The nanobody covers a surface of the PTS sugar transporter subunit IIA from Collinsella where two helical stretches and the neighbouring loops meet, mixing exposed leucines and methionines with polar and charged side chains. All structures and binding effects here come from computation rather than measurement, so they may be mistaken.

Target sequence: MLKRLDIAAATASLAQRAQRAIADRGDAPEVAGPVPECHVATDQSLADRDGALDFIARRAVELGLAHDANELKEALLRREVEGTTGMMDGFAIPHAKAETIECVSVLVVKDADGIEGWDTMDELPVHVAIALLVPVSHGAAAHLRLLSKLADALMDEGFRASVKSSDDPEEIASLVTARFV

Starting nanobody: QVQLQESGGGLVQAGGSLRLSCAASGSTISTKLVGWYRQAPGKEREFVAGINALDYTDYADSVKGRFTISRDNAKNTVYLQMNSLKPEDTAVYYCAVLTGGGFLPVPRSADYYDYWGQGTQVTVSS

Backbone model:
Amino acid sequence: MLKRLDIAAATASLAQRAQRAIADRGDAPEVAGPVPECHVATDQSLADRDGALDFIARRAVELGLAHDANELKEALLRREVEGTTGMMDGFAIPHAKAETIECVSVLVVKDADGIEGWDTMDELPVHVAIALLVPVSHGAAAHLRLLSKLADALMDEGFRASVKSSDDPEEIASLVTARFV
Amino acid sequence: QVQLQESGGGLVQAGGSLRLSCAASGSTISTKLVGWYRQAPGKEREFVAGINALDYTDYADSVKGRFTISRDNAKNTVYLQMNSLKPEDTAVYYCAVLTGGGFLPVPRSADYYDYWGQGTQVTVSS
């Protein structure tokens, strides 16, 4: 069977190239834009926080969202040292602003068994990581605004329940996209 | 615009206590993330403690167990209770607020905070 992921990755690359062309003209968007289905990875088995961040970094490069997986992983880890990104109710919002990042991007990773070693505000394990990747060309205020929208979405019990109960990447991508528009 | 006014600093002997206040105006801090930072002469500003809109708190390792951050929403004020003070706690103490993303776990980097107070001096003598 031909892997669905390869086709989806090619589609995401085309969308990412269009987004990069807009940013190169200095018209960087104020919002994250639609989250493609291929940015959502369900049914993962990740050993711990560092493994989850490694997966996010490698996946971002595979999708053309960043160009150096080691640099991106290091930026994500450095952000964790400055204070956990673990939220509550099984969610985390890892994020980074780094030179390797090509465009504003959101990725979602789900691990039903839970991800170890990710400190959270309620001390429960992380099951869903929603990652926000921001290029260094974005101002601090724009970066914080995007992050604030994501954090605000996680205060919505209906949103959290819907994301946790769904195994459908397209549905999850649609749910997350709606919080950024 | 948020305006922040620190108070409660002063001179105290080692082992003593002080309570700093950060009174806010122009915005309600109950929905905001508030942090305390300090800067000693010749050093970079460093994180001390923070509290978010959910009352989740975090502390620098150097003050954990000695300092307590709290919020009084009725007075629109955040406090830093500083016990067992040491000479190395000598610094200008600043409060800062992040107006968006008040539900974030407390970020330690000063770059996250939008508005800053003028600072209050704490001096701990041996």

Numbering runs sequentially along each chain, without an antibody numbering scheme. At the start, CDR2 residues L54 and Y56 rest on target M155 and M121, respectively. In CDR3, F103 also lies against target M155, L104 against L147 and A151, and P105 against M87 and M121. The binder's G101 backbone hydrogen bonds to target S148, its R108 backbone to that of E82, and its Y112 to R79 and H95. Each round mutates the reference, meaning the best design so far.

Round 1 makes F103N+V106T+P107V+R108N in CDR3 and scores far below the starting design. No reliable pose emerges. Asparagine is a small, polar substitute for the F103 ring that lay on target M155, while V106 and P107 only grazed the region around target E82. Losing the ring or loosening the loop could be responsible, but the mutations cannot be judged separately.

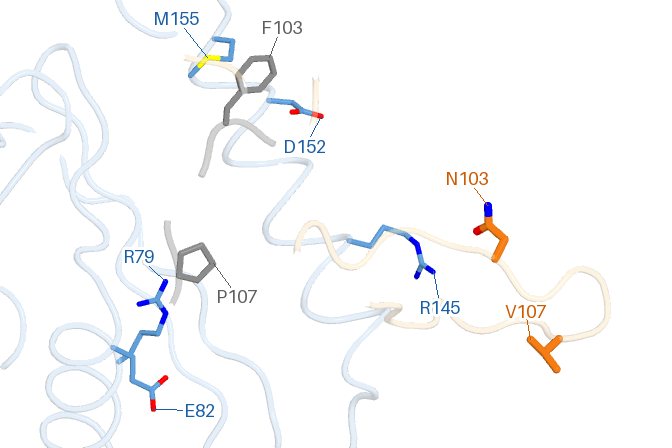
F103N and P107V near target R79, E82 and M155, with old side chains gray, new ones orange and target residues blue. In every panel, a dashed line is a polar contact in that particular model; a bond that most other predictions lack is treated as absent in the text.

With L98Y+G100S+Y112S+D114Y, round 2 is predicted to bind much worse. The binder shifts position, with Y98 settling against target L144 and Y114 reaching A141, while S100 only brushes S148, as the glycine did. S112 keeps neither the hydrogen bonds to target R79 and H95 nor the tyrosine's close packing. The new aromatic contacts apparently cannot make up for what is lost.

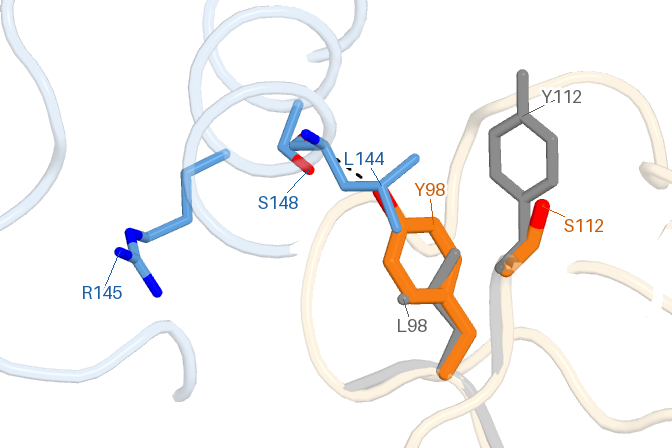
Y112S and L98Y beside target L144, R145 and S148.

Round 3 tests T31E in CDR1, which scores above the reference and replaces it. The threonine had no lasting contact with the target, whereas the glutamate lies against target R17 and forms a salt bridge with it. A longer, negatively charged side chain plausibly helps by reaching a positive charge the threonine left unused.

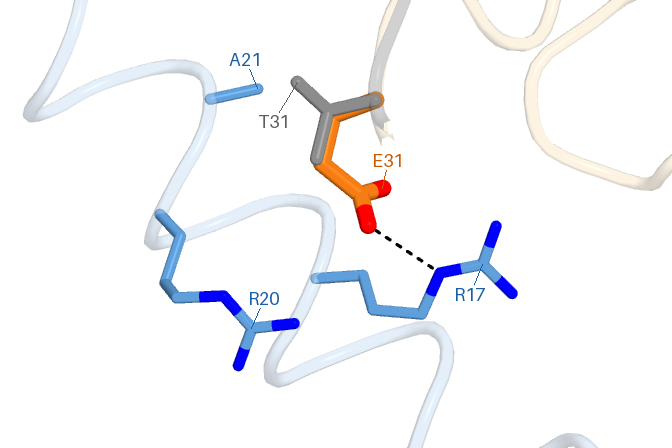
T31E with target R17, R20 and A21.

Y112H, in round 4, scores far below the new reference. The tyrosine hydrogen bonded to target R79 and H95 and leaned on L144, and with histidine the binder cannot be placed with confidence. Histidine is also aromatic and polar, but it is shorter, so it probably cannot reach the partners of the tyrosine hydroxyl.

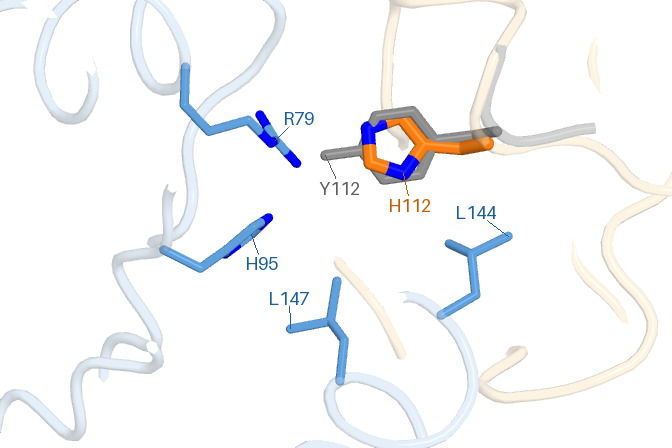
Y112H among target R79, H95, L144 and L147.

Round 5 introduces L54F in CDR2, and predicted binding is much worse. In the reference, this leucine nestles among target L5, M121 and M155; the variant has no dependable pose. Since both side chains are hydrophobic, shape is the likely problem, with a broad, rigid ring fitting poorly where a branched chain sat.

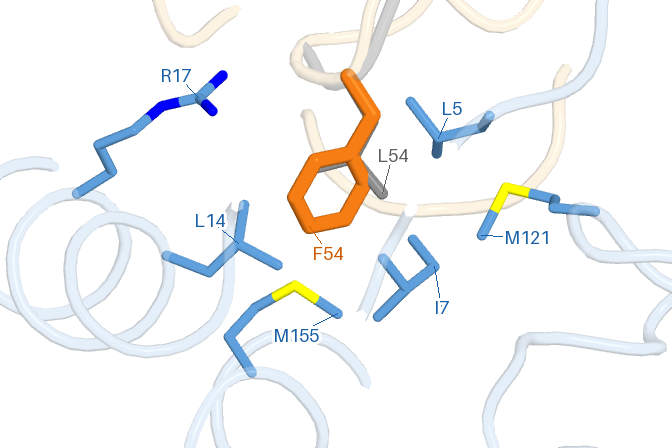
L54F near target L5, M121 and M155.

In round 6, Y56E+L104G+P107G+R108P falls far below the reference in score. Its placement on the target is uncertain. The mutations put a charge where Y56 met target M121 and remove the L104 side chain from L147 and A151. Proline at 108 also lacks an amide hydrogen and restricts the backbone, which could disturb the pairing with target E82. Any of these might contribute.

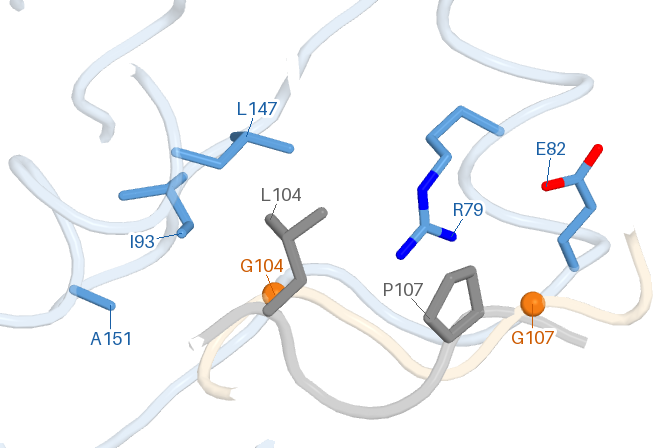
L104G and P107G with target R79, E82, L147 and A151.

Round 7 combines A53P+L54E+Y56N+L104V and is predicted to bind far worse. Again there is no trustworthy pose. Proline constrains a backbone position that hydrogen bonded to target R17, polar residues replace L54 and Y56 beside the target methionines, and valine has less reach toward L147 and A151 than L104 had. Lost hydrophobic packing is a reasonable, though unisolated, explanation.

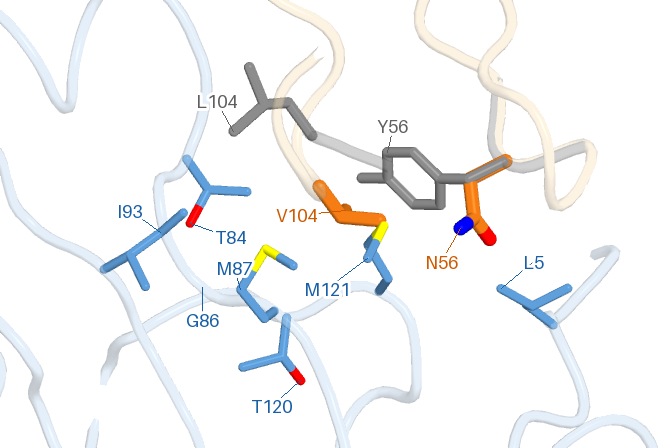
L104V and Y56N near target M87, I93 and M121.

For round 8, the CDR3 mutation L98S is predicted to bind better and joins T31E in the reference. The leucine sat against target L144, which the serine scarcely reaches. Nearby, the backbone hydrogen bond to target S148 passes from G101 to G100, F103 gains contact with D152, and L104 loses A151. A smaller residue may let the loop settle differently, but these exchanges do not clearly explain the gain.

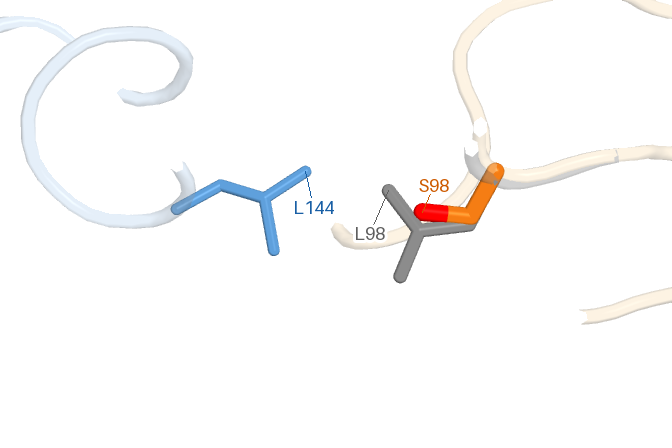
L98S next to target L144.

Round 9, Y56G+F103Y+P105L+R108D, scores far lower than this reference. The complex is too uncertain to read new contacts from. Glycine removes the Y56 ring from target M121, F103 gains a hydroxyl near D152 and M155, and leucine replaces the proline that fitted against T84, T85, M87 and M121. Aspartate at 108 may also be repelled by target E82.

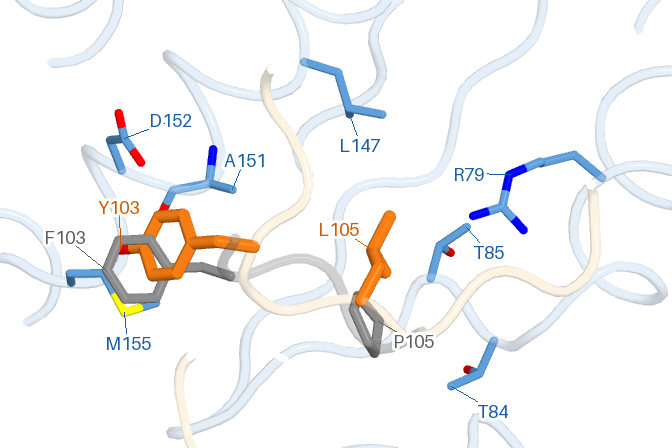
F103Y and P105L near target T84, T85, D152 and M155.

Predicted binding is also much worse for D55G+G100L+L104F+Y112F in round 10. Position 55 stays clear of the target. L100 trades the glycine's backbone hydrogen bond to target S148 for packing on L144 and L147, and F104 spreads from L147 onto M87, I93, H95 and A151. F112 touches target R79 and L144 but has no hydroxyl for hydrogen bonding. The pose moves, separating binder L54 from M155, F103 from D152 and P105 from T85. The added bulk seems a poor exchange for the original fit.

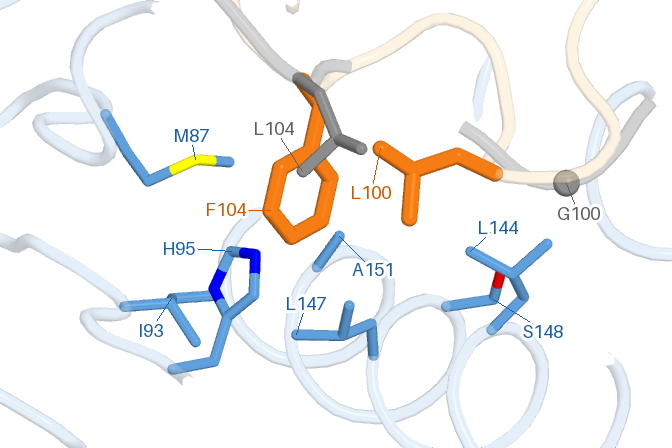
L104F and G100L with target M87, I93, H95, L144 and L147.

P105F alone makes up round 11, and it scores well below the reference, by a large margin. The proline was tucked against target T84, T85, M87 and M121, and no convincing pose remains with phenylalanine. The larger ring may not fit there, and CDR3 may also need proline's rigid backbone to hold its shape.

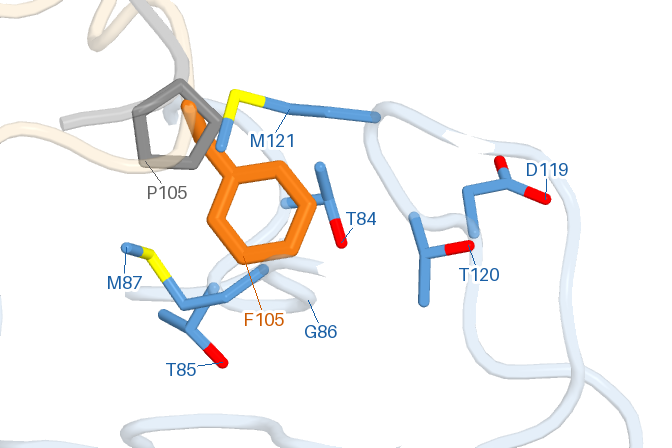
P105F beside target T84, T85, M87 and M121.

Round 12 brings K32Y+D55G+G100V+G101N, which scores above the reference, so all four are carried forward. Positions 32 and 55 make no persistent target contact before or after. V100 gives up the backbone hydrogen bond to target S148 and only skims L144 and S148, while F103 loses D152. N101, replacing a glycine that hardly reached the helix, rests on target S148 and hydrogen bonds to the backbone at L144 and S148. That amide is an appealing explanation, but it is not tested alone.

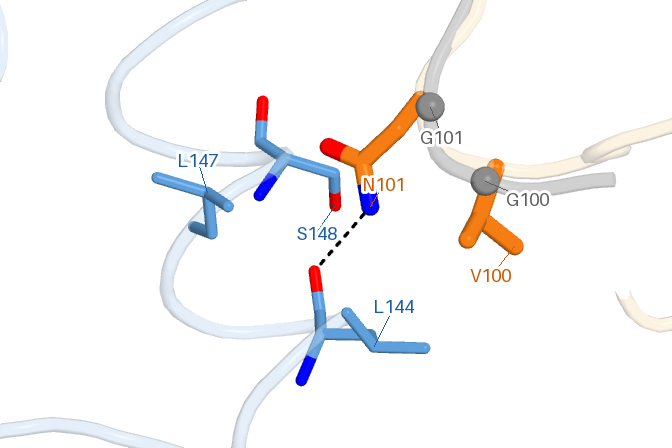
G101N and G100V against target L144, L147 and S148.

In round 13, the CDR2 mutation N52E is predicted to bind far worse than the updated reference. The asparagine only grazed target M121, yet the variant has no reliable pose. So light a contact does not account for the loss; a longer, charged side chain may upset the loop that presents L54 and Y56.

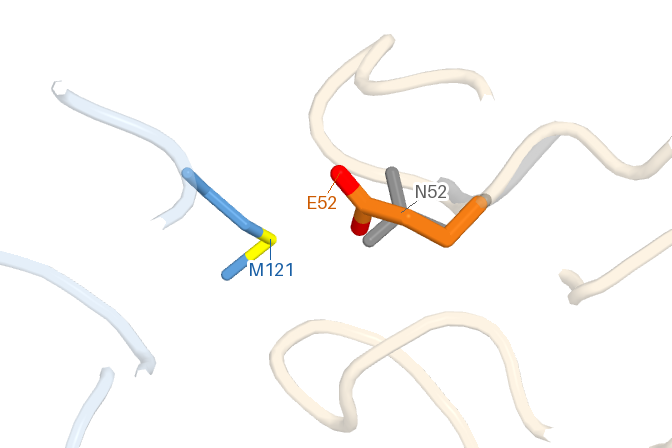
N52E near target M121.

Round 14 applies N52D+Y56R+F103L+P105K and scores far below the reference. The binding position is again unresolved. Charges replace N52, Y56 and P105, all near target M121, and leucine replaces the ring on M155. Charged groups probably suit this nonpolar patch poorly, although their individual effects are unknown.

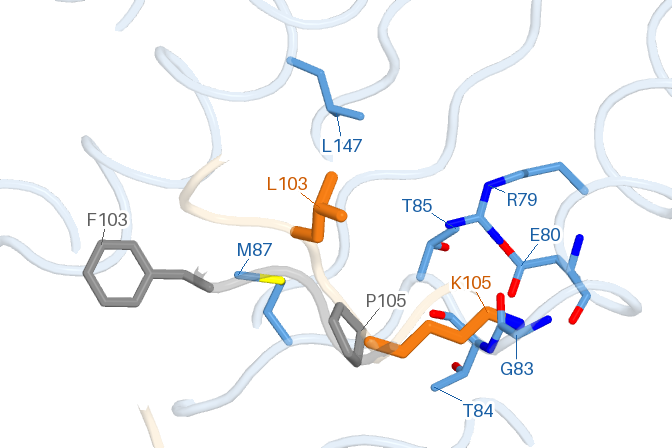
P105K and F103L near target T84, T85, M87 and L147.

With N52V in round 15, predicted binding is much worse. The asparagine's faint contact with target M121 gives way to an uncertain pose. Valine is uncharged, so charge cannot be the whole story at this position. A structural role for asparagine within CDR2 would fit all three substitutions, but the target contacts do not show it.

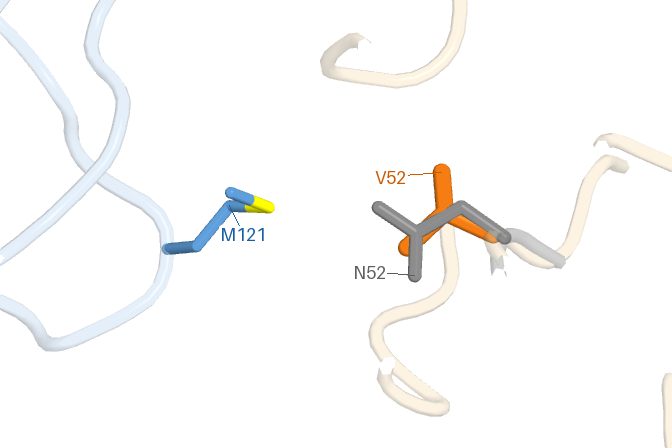
N52V near target M121.

The best design overall is the one from round 12, carrying T31E+K32Y+D55G+L98S+G100V+G101N. It scores far above the start and has a confidently modelled interface.

Final nanobody: QVQLQESGGGLVQAGGSLRLSCAASGSTISEYLVGWYRQAPGKEREFVAGINALGYTDYADSVKGRFTISRDNAKNTVYLQMNSLKPEDTAVYYCAVSTVNGFLPVPRSADYYDYWGQGTQVTVSS

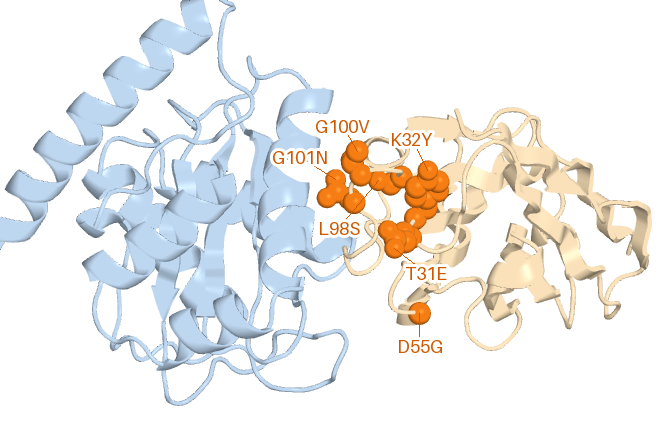
The whole final complex, with the target pale blue, the binder pale orange and side chains that differ from the start as orange spheres.

The predictions favor a binder that covers the target's nonpolar patch with closely fitting side chains: leucine at 54 against M121 and M155, and proline at 105 against T84, T85, M87 and M121. Phenylalanine alone at either position is strongly disfavored. Binder Y56 on M121, F103 on M155 and L104 on L147 complete this cover, although they are only ever changed alongside other residues.

Around that patch, the predictions favor tyrosine at 112 for hydrogen bonds to target R79 and H95, a backbone at 108 that pairs with E82, and asparagine at 52 despite its slight contact. Gains come from a small serine at 98, from the combination that places N101 against the helix at target L144 and S148, and from glutamate at 31, though its salt bridge to R17 is not among the final model's main contacts. The changes to avoid, on these predictions, are extra bulk or charge in the hydrophobic centre, loss of the Y112 hydroxyl, and several simultaneous substitutions among the residues that already carry the interface.